The target is the phosphocarrier protein HPr from Eubacteriales, a small bacterial protein that relays phosphate during sugar uptake. The sequence used here may be one domain of it.

Target sequence: MVKQEIVVNNQSGLHARPANEFVKMAAHYPCKVTLAKGSKNYNGKSIVSVLSACVKCGSSIEIVCDGEQEEEALRDLVQAVKSGLGE

The binder is an antibody Fv: one heavy-chain variable domain paired with one light-chain variable domain.

Starting binder, heavy chain then light chain: VH: QVQLQQSGAELVKPGASVKLSCTPSGFTNSNPNIQWVKQRPEQGLEWIGRILISVSFPKYDPKFQGKATITADTSSNTAYLQLSSLTSEDTAVYYCASIKYIDKGGITIVYWGQGTTVTVSS VL: DIEMTQSPSSLGVSVGEKVTMSCKSSQNLLVSSTQKNLLAWYQQKPGQSPKLLIYWASTRLSGVPDRFTGTGSGTDFTLTISSVKAEDLAVYYCQQTYLSPLTFGAGTKLELK

The two are predicted to dock like this:
């Protein structure tokens, strides 16, 4: 299991198109992808779960990857979030 | 019947560019991770890079930064490898390969294309 | 980058012999949560594309003969062919699939004596 805390800085946060991009990317990896926000965990491969996390611009989240390709997945997802998820 | 169909052989001059294609078909879960591999005559395999097609997200071996550009067309599910500023060192067979992970049961599936021969000749 | 070292570079063999070849990685390939080593073995015959034989260091792909056995964990891996057939004459490559760049070993060429 590997994890990293990150601040989401794109204008929309994890809503609409950025949320869909995150979920589509996470689906490429066999490992479990979890978003931690506050005391709750969300399924990073489920658009409904990611949207329910209500991640706004400026929010702090933790991306957790557990399983096969966990290191690759974490590095890619962190890079994608830092790059703004297409915003 | 999973297949990776690659574009045909290329004969090109030094300094030119070439763009190779790889089209997967027959996949039941359509999230392919397409990788590109170089093999010079009678030499080993070199990993060039890969692309996550659904999000057009490439990653490269640093040795191929500036030489190789990997792109995708998500509508046709096709990956491309463009090679620039060709030299004799670029004469090789270029393979595409797909690593597919099936989350249910954790099965790894790997498919290889037939290869595309690129010959750089003056 | 994770370096992959294969040895020997070539092996002379007679049909029916047992052969072993080594693949060593510069980093641990074991994913502790799954207990899987992210190491694959490929066979490549002259003029052909590589073919996957073994993934997770020891799991044979469906259709691969049981004379092919992968063993090892962490950084040290072995491919064994229990009784070589003429059709097994090829170059064998290991590849780590732990982290990009997904590096290959230099290969072990299996030749007929």
């Amino acid at each position: 299991m590997v994890k990293q805390e990150i601040v989401v800085n794109n204008q929309s946060g994890l809503h609409a198109r950025p949320a869909n991009e995150f979920v589509k990317m996470a689906a490429h990896y066999p490992c479990k992808v979890t978003l931690a926000k506050g005391s709750k965990n969300y399924n990073g491969k489920s658009i409904v779960s990611v949207l329910s996390a209500c991640v706004k611009c400026g929010s702090s989240i933790e991306i957790v990857c557990d399983g096969e390709q966990e290191e690759e997945a974490l590095r890619d997802l962190v890079q994608a979030v830092k790059s703004g998820l297409g915003e | 019947q999973v297949q990776l169909q690659q574009s045909g052989a290329e004969l090109v001059k030094p300094g030119a560019s070439v763009k190779l294609s790889c089209t997967p078909s027959g996949f039941t879960n359509s999230n392919p991770n397409i990788q590109w591999v170089k093999q010079r005559p009678e030499q080993g395999l070199e990993w060039i890079g890969r692309i996550l097609i659904s999000v057009s997200f490439p990653k490269y071996d640093p040795k191929f930064q500036g030489k190789a550009t990997i792109t995708a067309d998500t509508s046709s599910n096709t990956a491309y490898l463009q090679l620039s500023s060709l030299t004799s060192e670029d004469t090789a067979v270029y393979y595409c390969a797909s690593i597919k992970y099936i989350d249910k049961g954790g099965i790894t599936i790997v498919y290889w294309g037939q290869g595309t021969t690129v010959t750089v000749s003056s | 980058d994770i370096e992959m070292t294969q040895s020997p570079s070539s092996l002379g063999v007679s049909v029916g012999e047992k052969v072993t070849m080594s693949c060593k990685s510069s980093q641990n390939l074991l994913v502790s949560s799954t207990q899987k080593n992210l190491l694959a073995w490929y066979q490549q015959k002259p003029g052909q594309s590589p073919k996957l034989l073994i993934y997770w260091a020891s799991t044979r792909l469906s259709g691969v003969p049981d004379r092919f056995t992968g063993t090892g964990s962490g950084t040290d891996f072995t491919l064994t062919i229990s009784s070589v057939k003429a059709e097994d004459l090829a170059v064998y490559y290991c590849q780590q699939t732990y982290l990009s760049p997904l590096t290959f070993g230099a290969g072990t060429k299996l030749e007929l004596k």

Residues are numbered sequentially along each chain as shown, not by an antibody scheme.

The site combines two helical stretches of the target with the loops beside them. One helix offers Lys24, Met25 and His28, with Pro30 just beyond. The other offers Glu71, Glu72, Arg75, Asp76 and Gln79, and next to it lie Asp66, Gly67, Glu68 and Gln69. Much of this surface is acidic. In the starting model, heavy-chain Arg50 and Lys59 form salt bridges with the target's Glu72 and Asp76, while heavy-chain Leu52, Val55 and Phe57 cover Met25 and its surroundings. The light chain works mainly along the stretch from Asp66 to Arg75.

Structures and outcomes alike are computed, not measured: each effect reported here rests on how a structure prediction model scores the interface. In each round, substitutions are made on the baseline, meaning the best design so far. Try answering each question before reading its result.

## Round 1: light-chain Leu38Tyr and Tyr98Leu

Would the light-chain Leu38Tyr and Tyr98Leu variant be preferred over the baseline for engaging the target?

Result: No, the baseline is predicted to bind better, and it stays. Leu38, in the first light-chain loop (CDR-L1), packs on the target's Glu68. Tyr38 keeps that packing and adds a hydrogen bond to Glu68. Tyr98, in CDR-L3, packs on Glu71, whereas Leu98 hardly reaches it. Nearby, light-chain Val31 loses Gly67, and Ser33 trades Asp66 for Glu70. The smaller, non-aromatic Leu98 may cover Glu71 less well, but the two substitutions arrive together, so neither can be blamed.

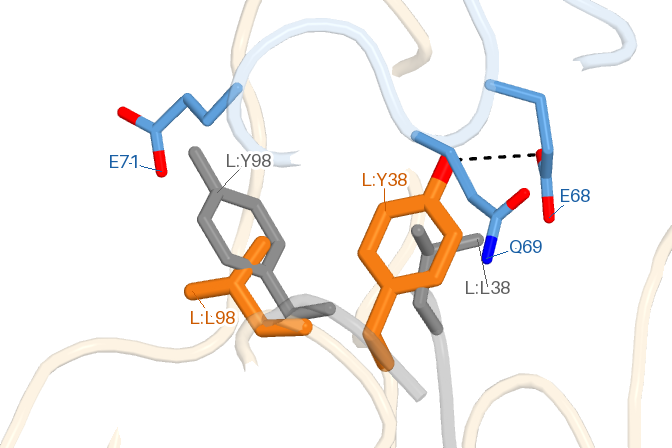
Light-chain Leu38Tyr and Tyr98Leu near the target's Glu68, Gln69 and Glu71, with old side chains in gray, new ones in orange and target residues in blue. The close-ups each come from a single predicted structure, whose polar contacts are dashed; the text goes by what most predictions agree on, which may be fewer bonds.

## Round 2: heavy-chain Val55Glu

Is the heavy-chain Val55Glu variant predicted to be an improvement on the baseline with respect to the target?

Result: No, a large step backward is predicted, and the baseline stays. Val55 sits in CDR-H2 and packs on the target's Lys24 and Met25. With Glu55 the model no longer settles on a trustworthy arrangement, so there are no new contacts to read. A likely reason is that a charged side chain is a poor substitute for a greasy one beside Met25, even with Lys24 close by.

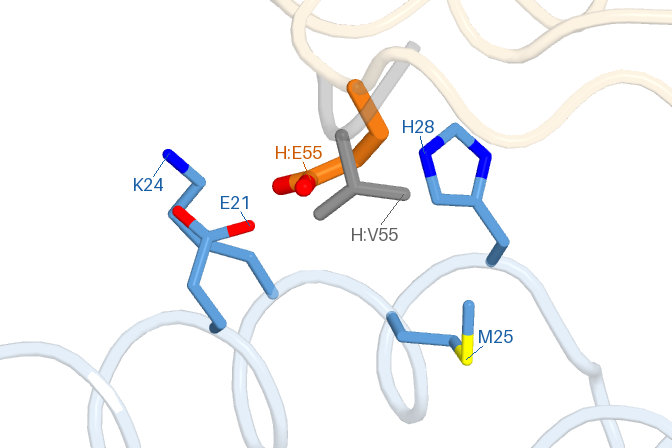
Heavy-chain Val55Glu, laid onto the earlier design's pose, near the target's Glu21, Lys24, Met25 and His28.

## Round 3: light-chain Thr97Glu

What consequence does light-chain Thr97Glu have for the binding of the binder to the target?

Result: Practically none; predicted binding is about unchanged, and the baseline stays. Thr97, in CDR-L3, uses its backbone to hydrogen-bond the target's Gln69. Glu97 gives up that bond and makes only glancing contact with Gln69. Since losing it costs so little in the prediction, this bond probably contributes little.

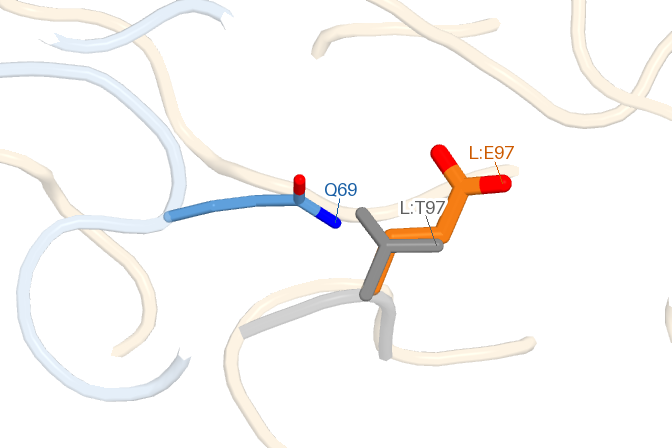
Light-chain Thr97Glu near the target's Gln69.

## Round 4: heavy-chain Val55Tyr

Is the heavy-chain Val55Tyr variant a stronger binder?

Result: No, it is predicted to be a far weaker one, and the baseline stays. The substitution returns to the CDR-H2 position that packs on the target's Lys24 and Met25. Once again the model finds no arrangement it can stand behind. Tyrosine can pack well in general, but it is much larger than valine, and the space here may be too small for its ring.

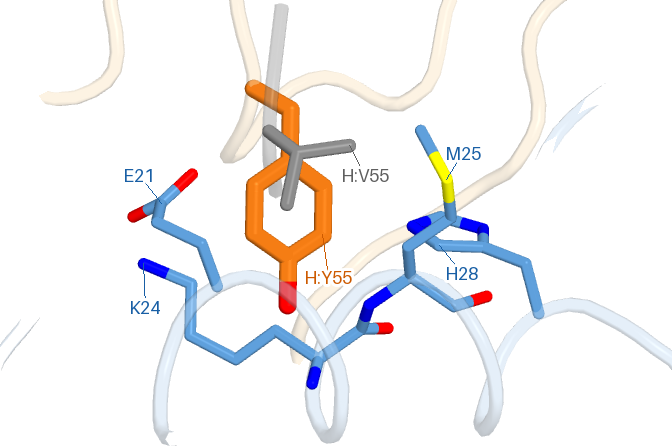
Heavy-chain Val55Tyr, laid onto the earlier design's pose, near the target's Glu21, Lys24, Met25 and His28.

## Round 5: light-chain Leu38Ile

Is the light-chain Leu38Ile variant going to bind the target worse?

Result: No, better, according to the prediction. Ile38 is carried forward into the new baseline. Both Leu38 and Ile38 pack on the target's Glu68, as expected of two greasy side chains of equal size, so the direct contact does not explain the gain. The visible changes lie elsewhere: heavy-chain Asn33 gains a hydrogen bond to His28 and heavy-chain Leu52 now also packs on Tyr29, while light-chain Thr34 lets go of Gly67.

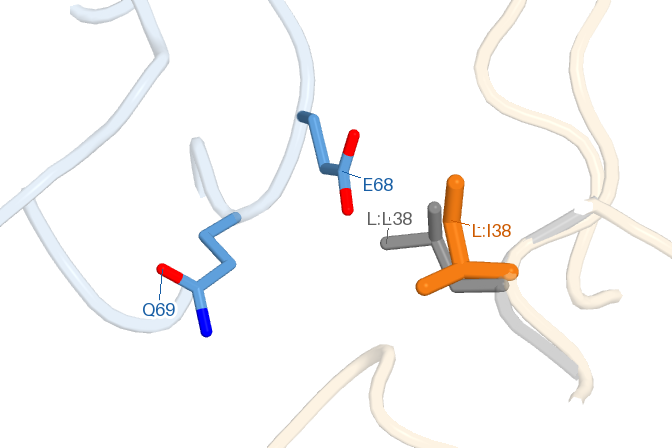
Light-chain Leu38Ile near the target's Glu68 and Gln69.

## Round 6: heavy-chain Leu52Lys and light-chain Ser100Tyr

Would the variant with heavy-chain Leu52Lys and light-chain Ser100Tyr be preferred over the baseline for engaging the target?

Result: No, the baseline is predicted to bind far better, and it stays. In CDR-H2, Leu52 packs on the target's Met25, His28 and Tyr29; Lys52 keeps only His28. In CDR-L3, Ser100 hydrogen-bonds Glu72 through both backbone and side chain; Tyr100 instead packs on Asp76 and makes a backbone hydrogen bond to Gln79. The whole binder sits differently on the target. Swapping a greasy residue for a charged one and a small residue for a bulky one could each disturb the fit, and the pair cannot be separated.

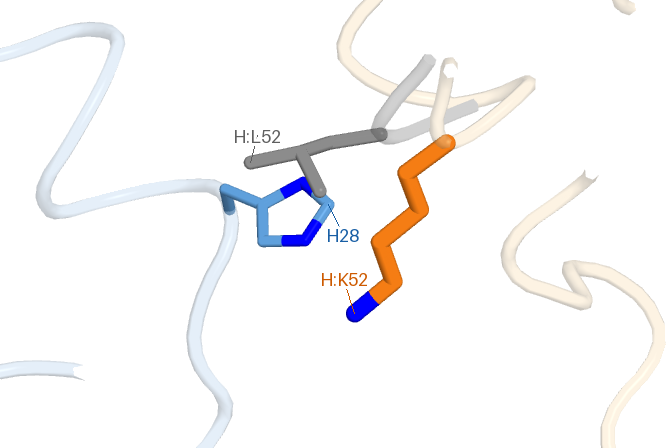
Heavy-chain Leu52Lys near the target's His28, with the old binder laid onto the new pose.

## Round 7: heavy-chain Pro32Ile

Is the heavy-chain Pro32Ile variant predicted to be an improvement on the baseline with respect to the target?

Result: Yes, an improvement is predicted, and Ile32 joins the baseline. Position 32 lies in CDR-H1 at the edge of the interface, where proline and isoleucine alike only graze the target's His28. The one recorded change nearby is a loss, as heavy-chain Ser54 no longer packs on His28. The contacts therefore do not explain the gain.

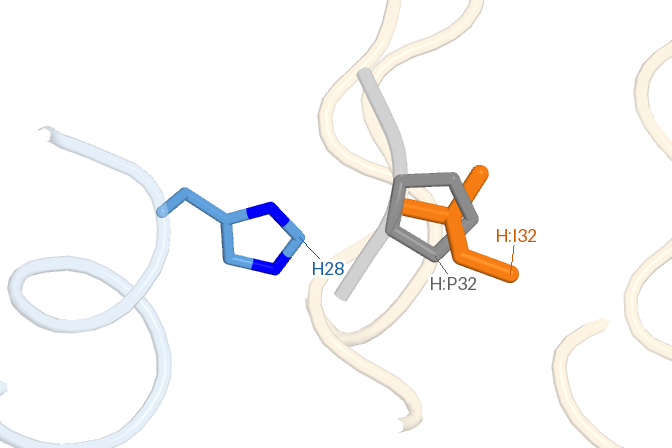
Heavy-chain Pro32Ile near the target's His28.

## Round 8: heavy-chain Val55Thr

What consequence does heavy-chain Val55Thr have for the binding of the binder to the target?

Result: Binding is predicted to become much weaker, and the baseline stays. Threonine is nearly the same size as valine but carries a hydroxyl in place of a methyl. Val55 packs on the target's Lys24 and Met25; with Thr55, the model has no reliable placement to offer. Because size barely changes, the added polarity is the likelier problem.

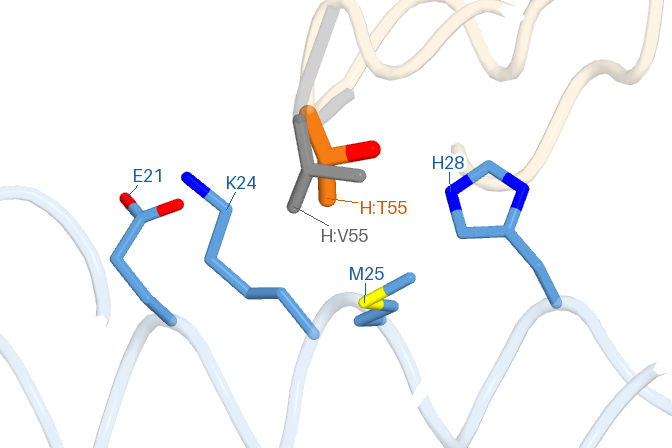
Heavy-chain Val55Thr, laid onto the earlier design's pose, near the target's Glu21, Lys24, Met25 and His28.

## Round 9: heavy-chain Val55Ile

Is the heavy-chain Val55Ile variant a stronger binder?

Result: No, it is predicted to be a far weaker binder, and the baseline stays. Ile55 is as greasy as valine and still packs on the target's Lys24 and Met25. The losses are among its neighbors: heavy-chain Leu52 comes off Met25, heavy-chain Phe57 comes off Gln79, and light-chain Val31 comes off Glu68. Isoleucine is one carbon larger, and that small excess may be enough to unsettle a tight fit.

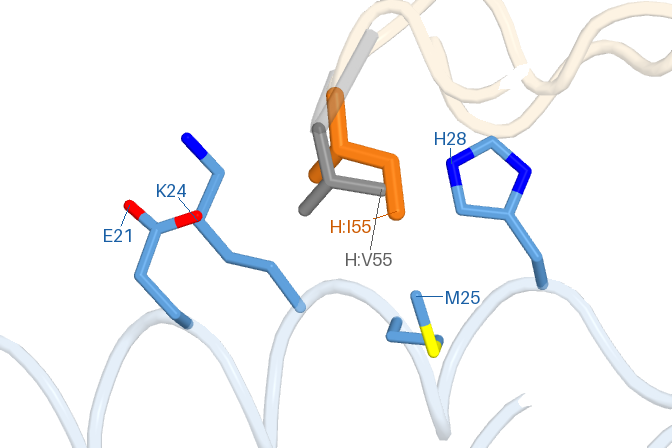
Heavy-chain Val55Ile near the target's Glu21, Lys24, Met25 and His28.

## Round 10: heavy-chain Tyr101Asp and light-chain Val31Ala

Is the variant with heavy-chain Tyr101Asp and light-chain Val31Ala going to bind the target worse?

Result: Yes, far worse by prediction, and the baseline stays. Tyr101, in CDR-H3, packs on the target's Pro30 and hydrogen-bonds Gln69. Val31, in CDR-L1, packs on Gly67 and Glu68. With both replaced, no dependable binding arrangement emerges. Aspartate removes an aromatic ring and brings negative charge to a largely acidic site, while alanine merely trims a side chain, but the round does not show which change matters more.

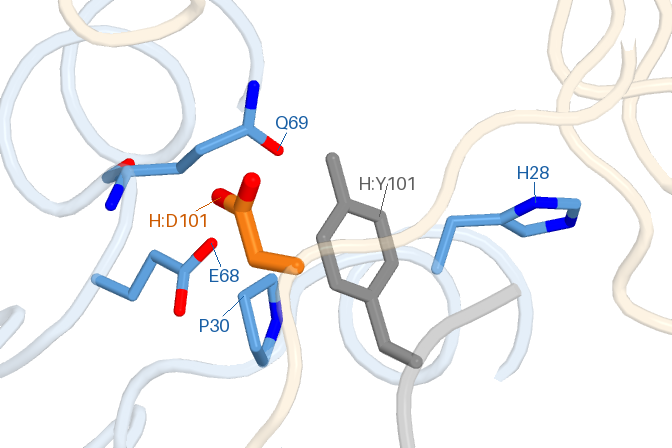
Heavy-chain Tyr101Asp, laid onto the earlier design's pose, near the target's His28, Pro30, Glu68 and Gln69.

## Round 11: heavy-chain Asn31Asp

Would the heavy-chain Asn31Asp variant be preferred over the baseline for engaging the target?

Result: No; neither is predicted to bind clearly better, and the baseline stays. Asn31, in CDR-H1, packs on the target's Ala27 and His28. Asp31 does the same and adds a backbone hydrogen bond to His28. The two side chains are almost equal in size, which fits the near-identical packing, and the extra bond brings no visible benefit.

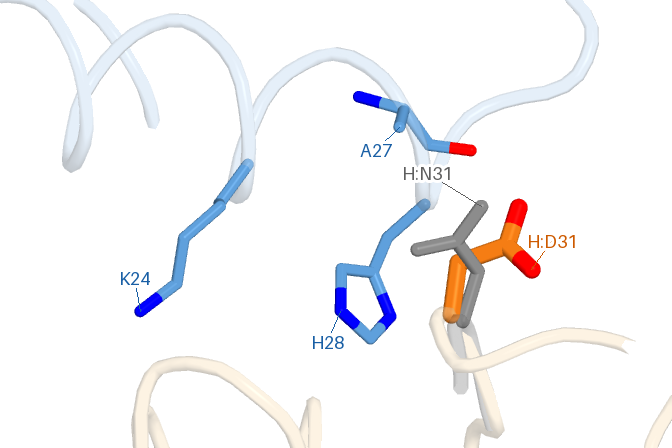
Heavy-chain Asn31Asp near the target's Lys24, Ala27 and His28.

## Round 12: heavy-chain Ile32Phe

Is the heavy-chain Ile32Phe variant predicted to be an improvement on the baseline with respect to the target?

Result: No, a step backward is predicted, and the baseline keeps Ile32. Like isoleucine, Phe32 only grazes the target's His28. Elsewhere, light-chain Tyr98 gains packing on Glu71, but heavy-chain Asn33 loses its hydrogen bond to the backbone of His28. The bulkier ring may be disturbing Asn33, its immediate neighbor in the chain.

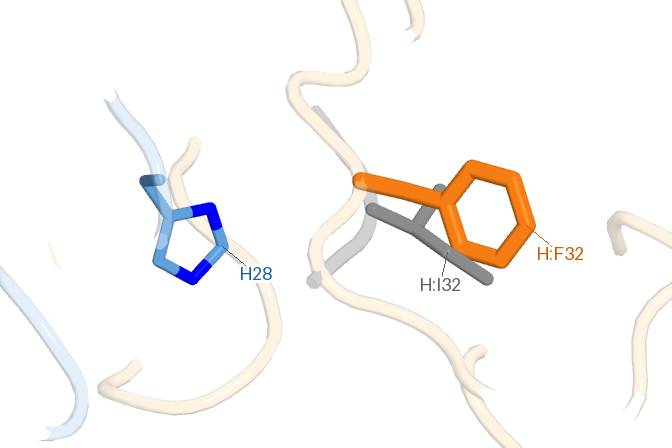
Heavy-chain Ile32Phe near the target's His28.

## Round 13: light-chain Ser100Asn

What consequence does light-chain Ser100Asn have for the binding of the binder to the target?

Result: Binding is predicted to become weaker, and the baseline stays. Ser100 holds the target's Glu72 with two hydrogen bonds, one from its backbone and one from its side chain. Asn100 keeps a side-chain bond and packs on Glu72, but the backbone bond is gone. On the heavy chain, Tyr101 gains packing on His28, while Asn33 loses its hydrogen bonds to His28 and Leu52 loses Met25. Asparagine can hydrogen-bond too, so its larger size is the likelier drawback.

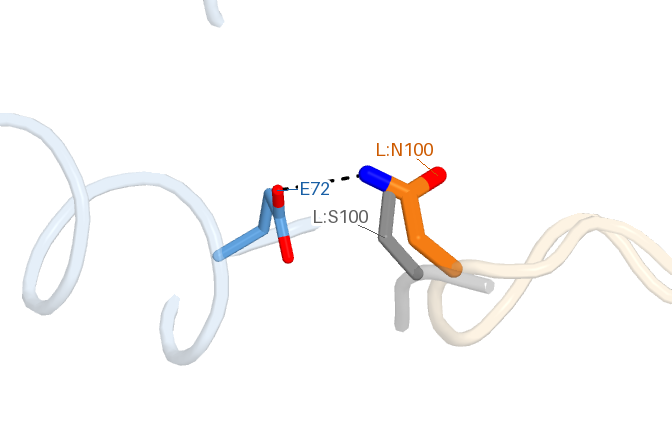
Light-chain Ser100Asn near the target's Glu72.

## Round 14: light-chain Tyr98Gly

Is the light-chain Tyr98Gly variant a stronger binder?

Result: No, it is predicted to bind about as well, and the baseline stays. In the current baseline, Tyr98 only brushes the target's Gln69 and Glu71. Gly98, with no side chain at all, brushes Gln69 and Glu72. A side chain making so little contact probably has little to lose.

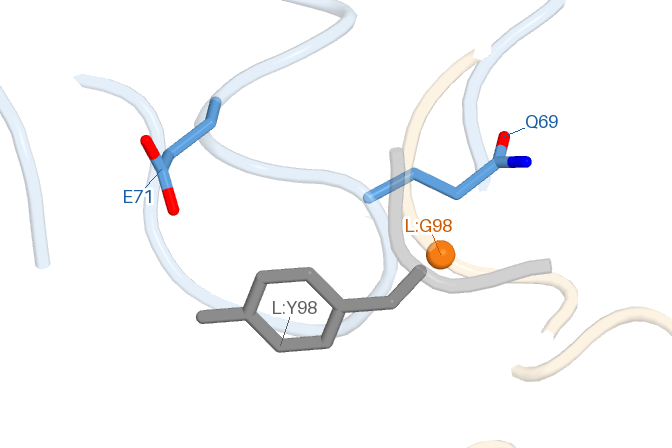
Light-chain Tyr98Gly near the target's Gln69 and Glu71.

## Round 15: heavy-chain Ser54Ile and Thr108Asn

Is the heavy-chain Ser54Ile and Thr108Asn variant going to bind the target worse?

Result: Yes, far worse by prediction, and the baseline stays. Ser54, in CDR-H2, makes a backbone hydrogen bond to the target's Lys24 and a side-chain one to His28. Ile54 replaces both with packing on the same two residues. In CDR-H3, Thr108 has no steady contact, while Asn108 hydrogen-bonds Glu68. Heavy-chain Asn33 also loses a bond to His28, and Leu52 loses Met25. Isoleucine's side chain cannot hydrogen-bond, which may hurt here, although the share of each substitution is unknown.

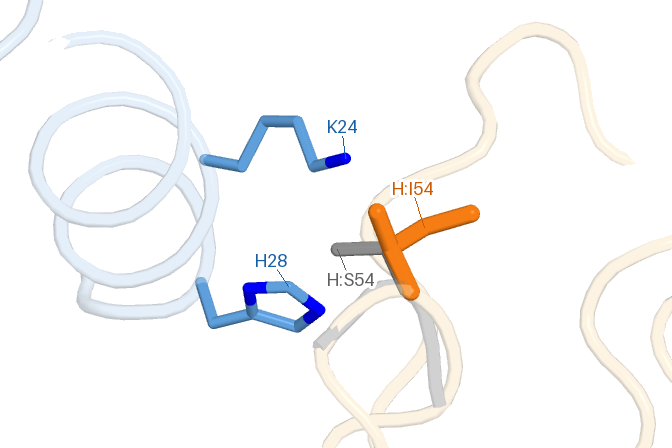
Heavy-chain Ser54Ile near the target's Lys24 and His28.

## Round 16: heavy-chain Asn31Arg and Ser54Asp

Would the heavy-chain Asn31Arg and Ser54Asp variant be preferred over the baseline for engaging the target?

Result: Yes, it is predicted to bind better, and both substitutions enter the baseline. Asn31 packs on the target's Ala27 and His28; Arg31 packs on Ala27 and hydrogen-bonds its backbone. Asp54 keeps the side-chain bond to His28 but loses the backbone bond to Lys24. Heavy-chain Tyr101 gains packing on His28, while Asn33 loses its bonds there and Leu52 loses Tyr29. Aspartate's negative charge may suit a spot near Lys24, but the gain belongs to the pair.

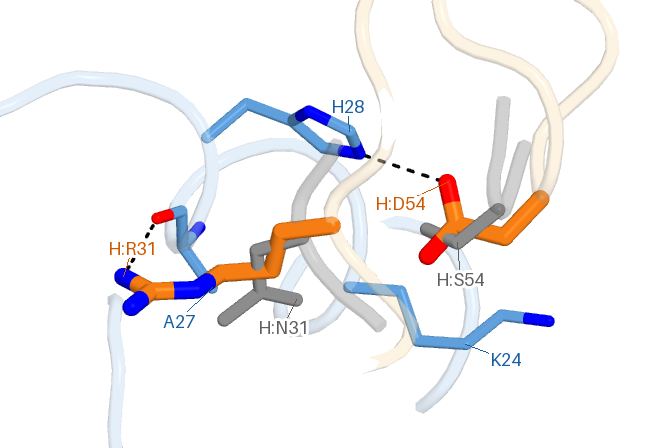
Heavy-chain Asn31Arg and Ser54Asp near the target's Lys24, Ala27 and His28.

## Round 17: light-chain Tyr98Leu

Is the light-chain Tyr98Leu variant predicted to be an improvement on the baseline with respect to the target?

Result: No, the two are predicted to be roughly equal, and the baseline stays. Tyr98 now hydrogen-bonds the target's Glu71, a bond leucine's greasy side chain cannot make, and Leu98 only skims Gln69. As with glycine, the loss goes almost unnoticed, so this contact is probably a minor one. Round 1 included the same substitution, but on an earlier baseline and alongside another.

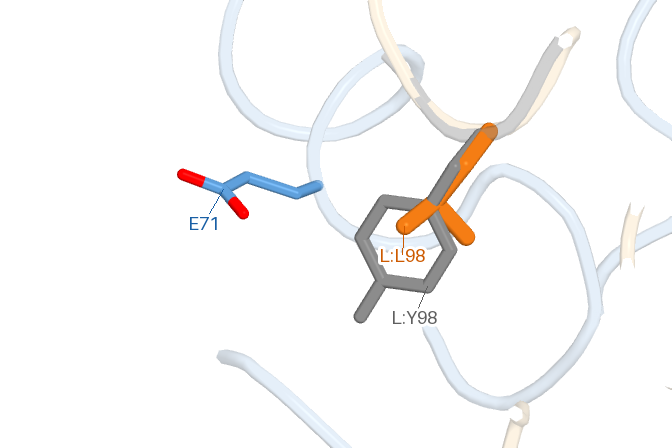
Light-chain Tyr98Leu near the target's Glu71.

## Round 18: heavy-chain Gly106Phe

What consequence does heavy-chain Gly106Phe have for the binding of the binder to the target?

Result: Binding is predicted to become weaker, and the baseline stays. Gly106, in CDR-H3, only skirts the target's Pro30 and Glu68. Phe106 packs on Pro30 and Gln69, but next to it Ile107 loses both its packing on Pro30 and its backbone hydrogen bond to Glu68. Heavy-chain Arg31 gains packing on His28, and Tyr101 shifts its hydrogen bond from the backbone of His28 to the side chain. The large ring probably takes space that Ile107 was using.

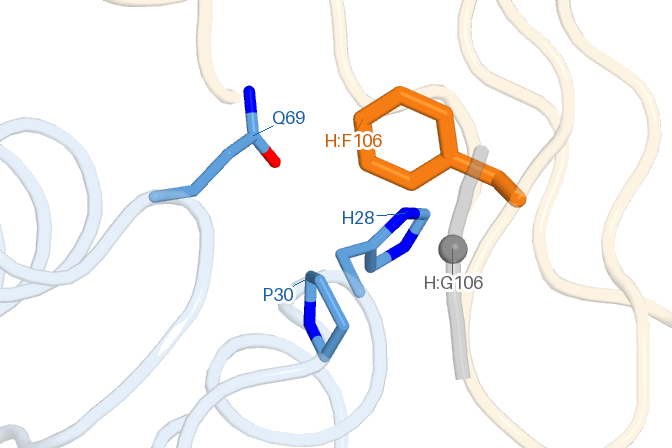
Heavy-chain Gly106Phe near the target's His28, Pro30 and Gln69, with the old binder laid onto the new pose.

## The final design

The best design overall is the baseline left by Round 16. It carries light-chain Leu38Ile and heavy-chain Pro32Ile, Asn31Arg and Ser54Asp, and it is predicted to bind far better than the starting binder.

Final binder, heavy chain then light chain: VH: QVQLQQSGAELVKPGASVKLSCTPSGFTNSRINIQWVKQRPEQGLEWIGRILIDVSFPKYDPKFQGKATITADTSSNTAYLQLSSLTSEDTAVYYCASIKYIDKGGITIVYWGQGTTVTVSS VL: DIEMTQSPSSLGVSVGEKVTMSCKSSQNLLVSSTQKNILAWYQQKPGQSPKLLIYWASTRLSGVPDRFTGTGSGTDFTLTISSVKAEDLAVYYCQQTYLSPLTFGAGTKLELK

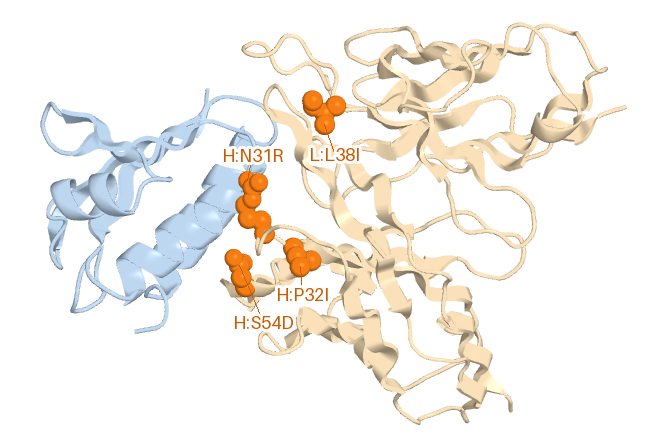
The whole final complex, with the target in pale blue, the binder in pale orange and the side chains that differ from the start as orange spheres.

## What this target wants from a binder

The predictions favor positive charge facing the acidic helix: heavy-chain Arg50 and Lys59 pair with the target's Glu72 and Asp76 from start to finish, though neither was varied. Beside them, heavy-chain position 55 needs a small, greasy side chain against Lys24 and Met25. Valine is favored strongly over charged, polar, aromatic and even slightly larger greasy replacements. Heavy-chain Phe57 packs next door, also untested.

Around His28, a side chain at heavy-chain position 54 that can hydrogen-bond looks favorable, and Arg31 reaches the backbone of Ala27. Both lessons come from paired substitutions, so they remain tentative. At heavy-chain position 32, isoleucine is favored over proline and phenylalanine, for reasons the contacts do not show. In CDR-H3, the predictions favor leaving Gly106 small so that Ile107 can reach Pro30, Gln69 and Glu68.

On the light chain, position 100 favors serine, small enough to hold Glu72 by backbone and side chain together. Position 38 favors isoleucine over leucine against Glu68. Positions 97 and 98 tolerate change, so they offer room to adjust other properties.

What to avoid is bulk where the fit is close, and polar or charged groups in the greasy patch around Met25. New contacts are no guarantee either: several variants gain them and are still predicted to bind less well.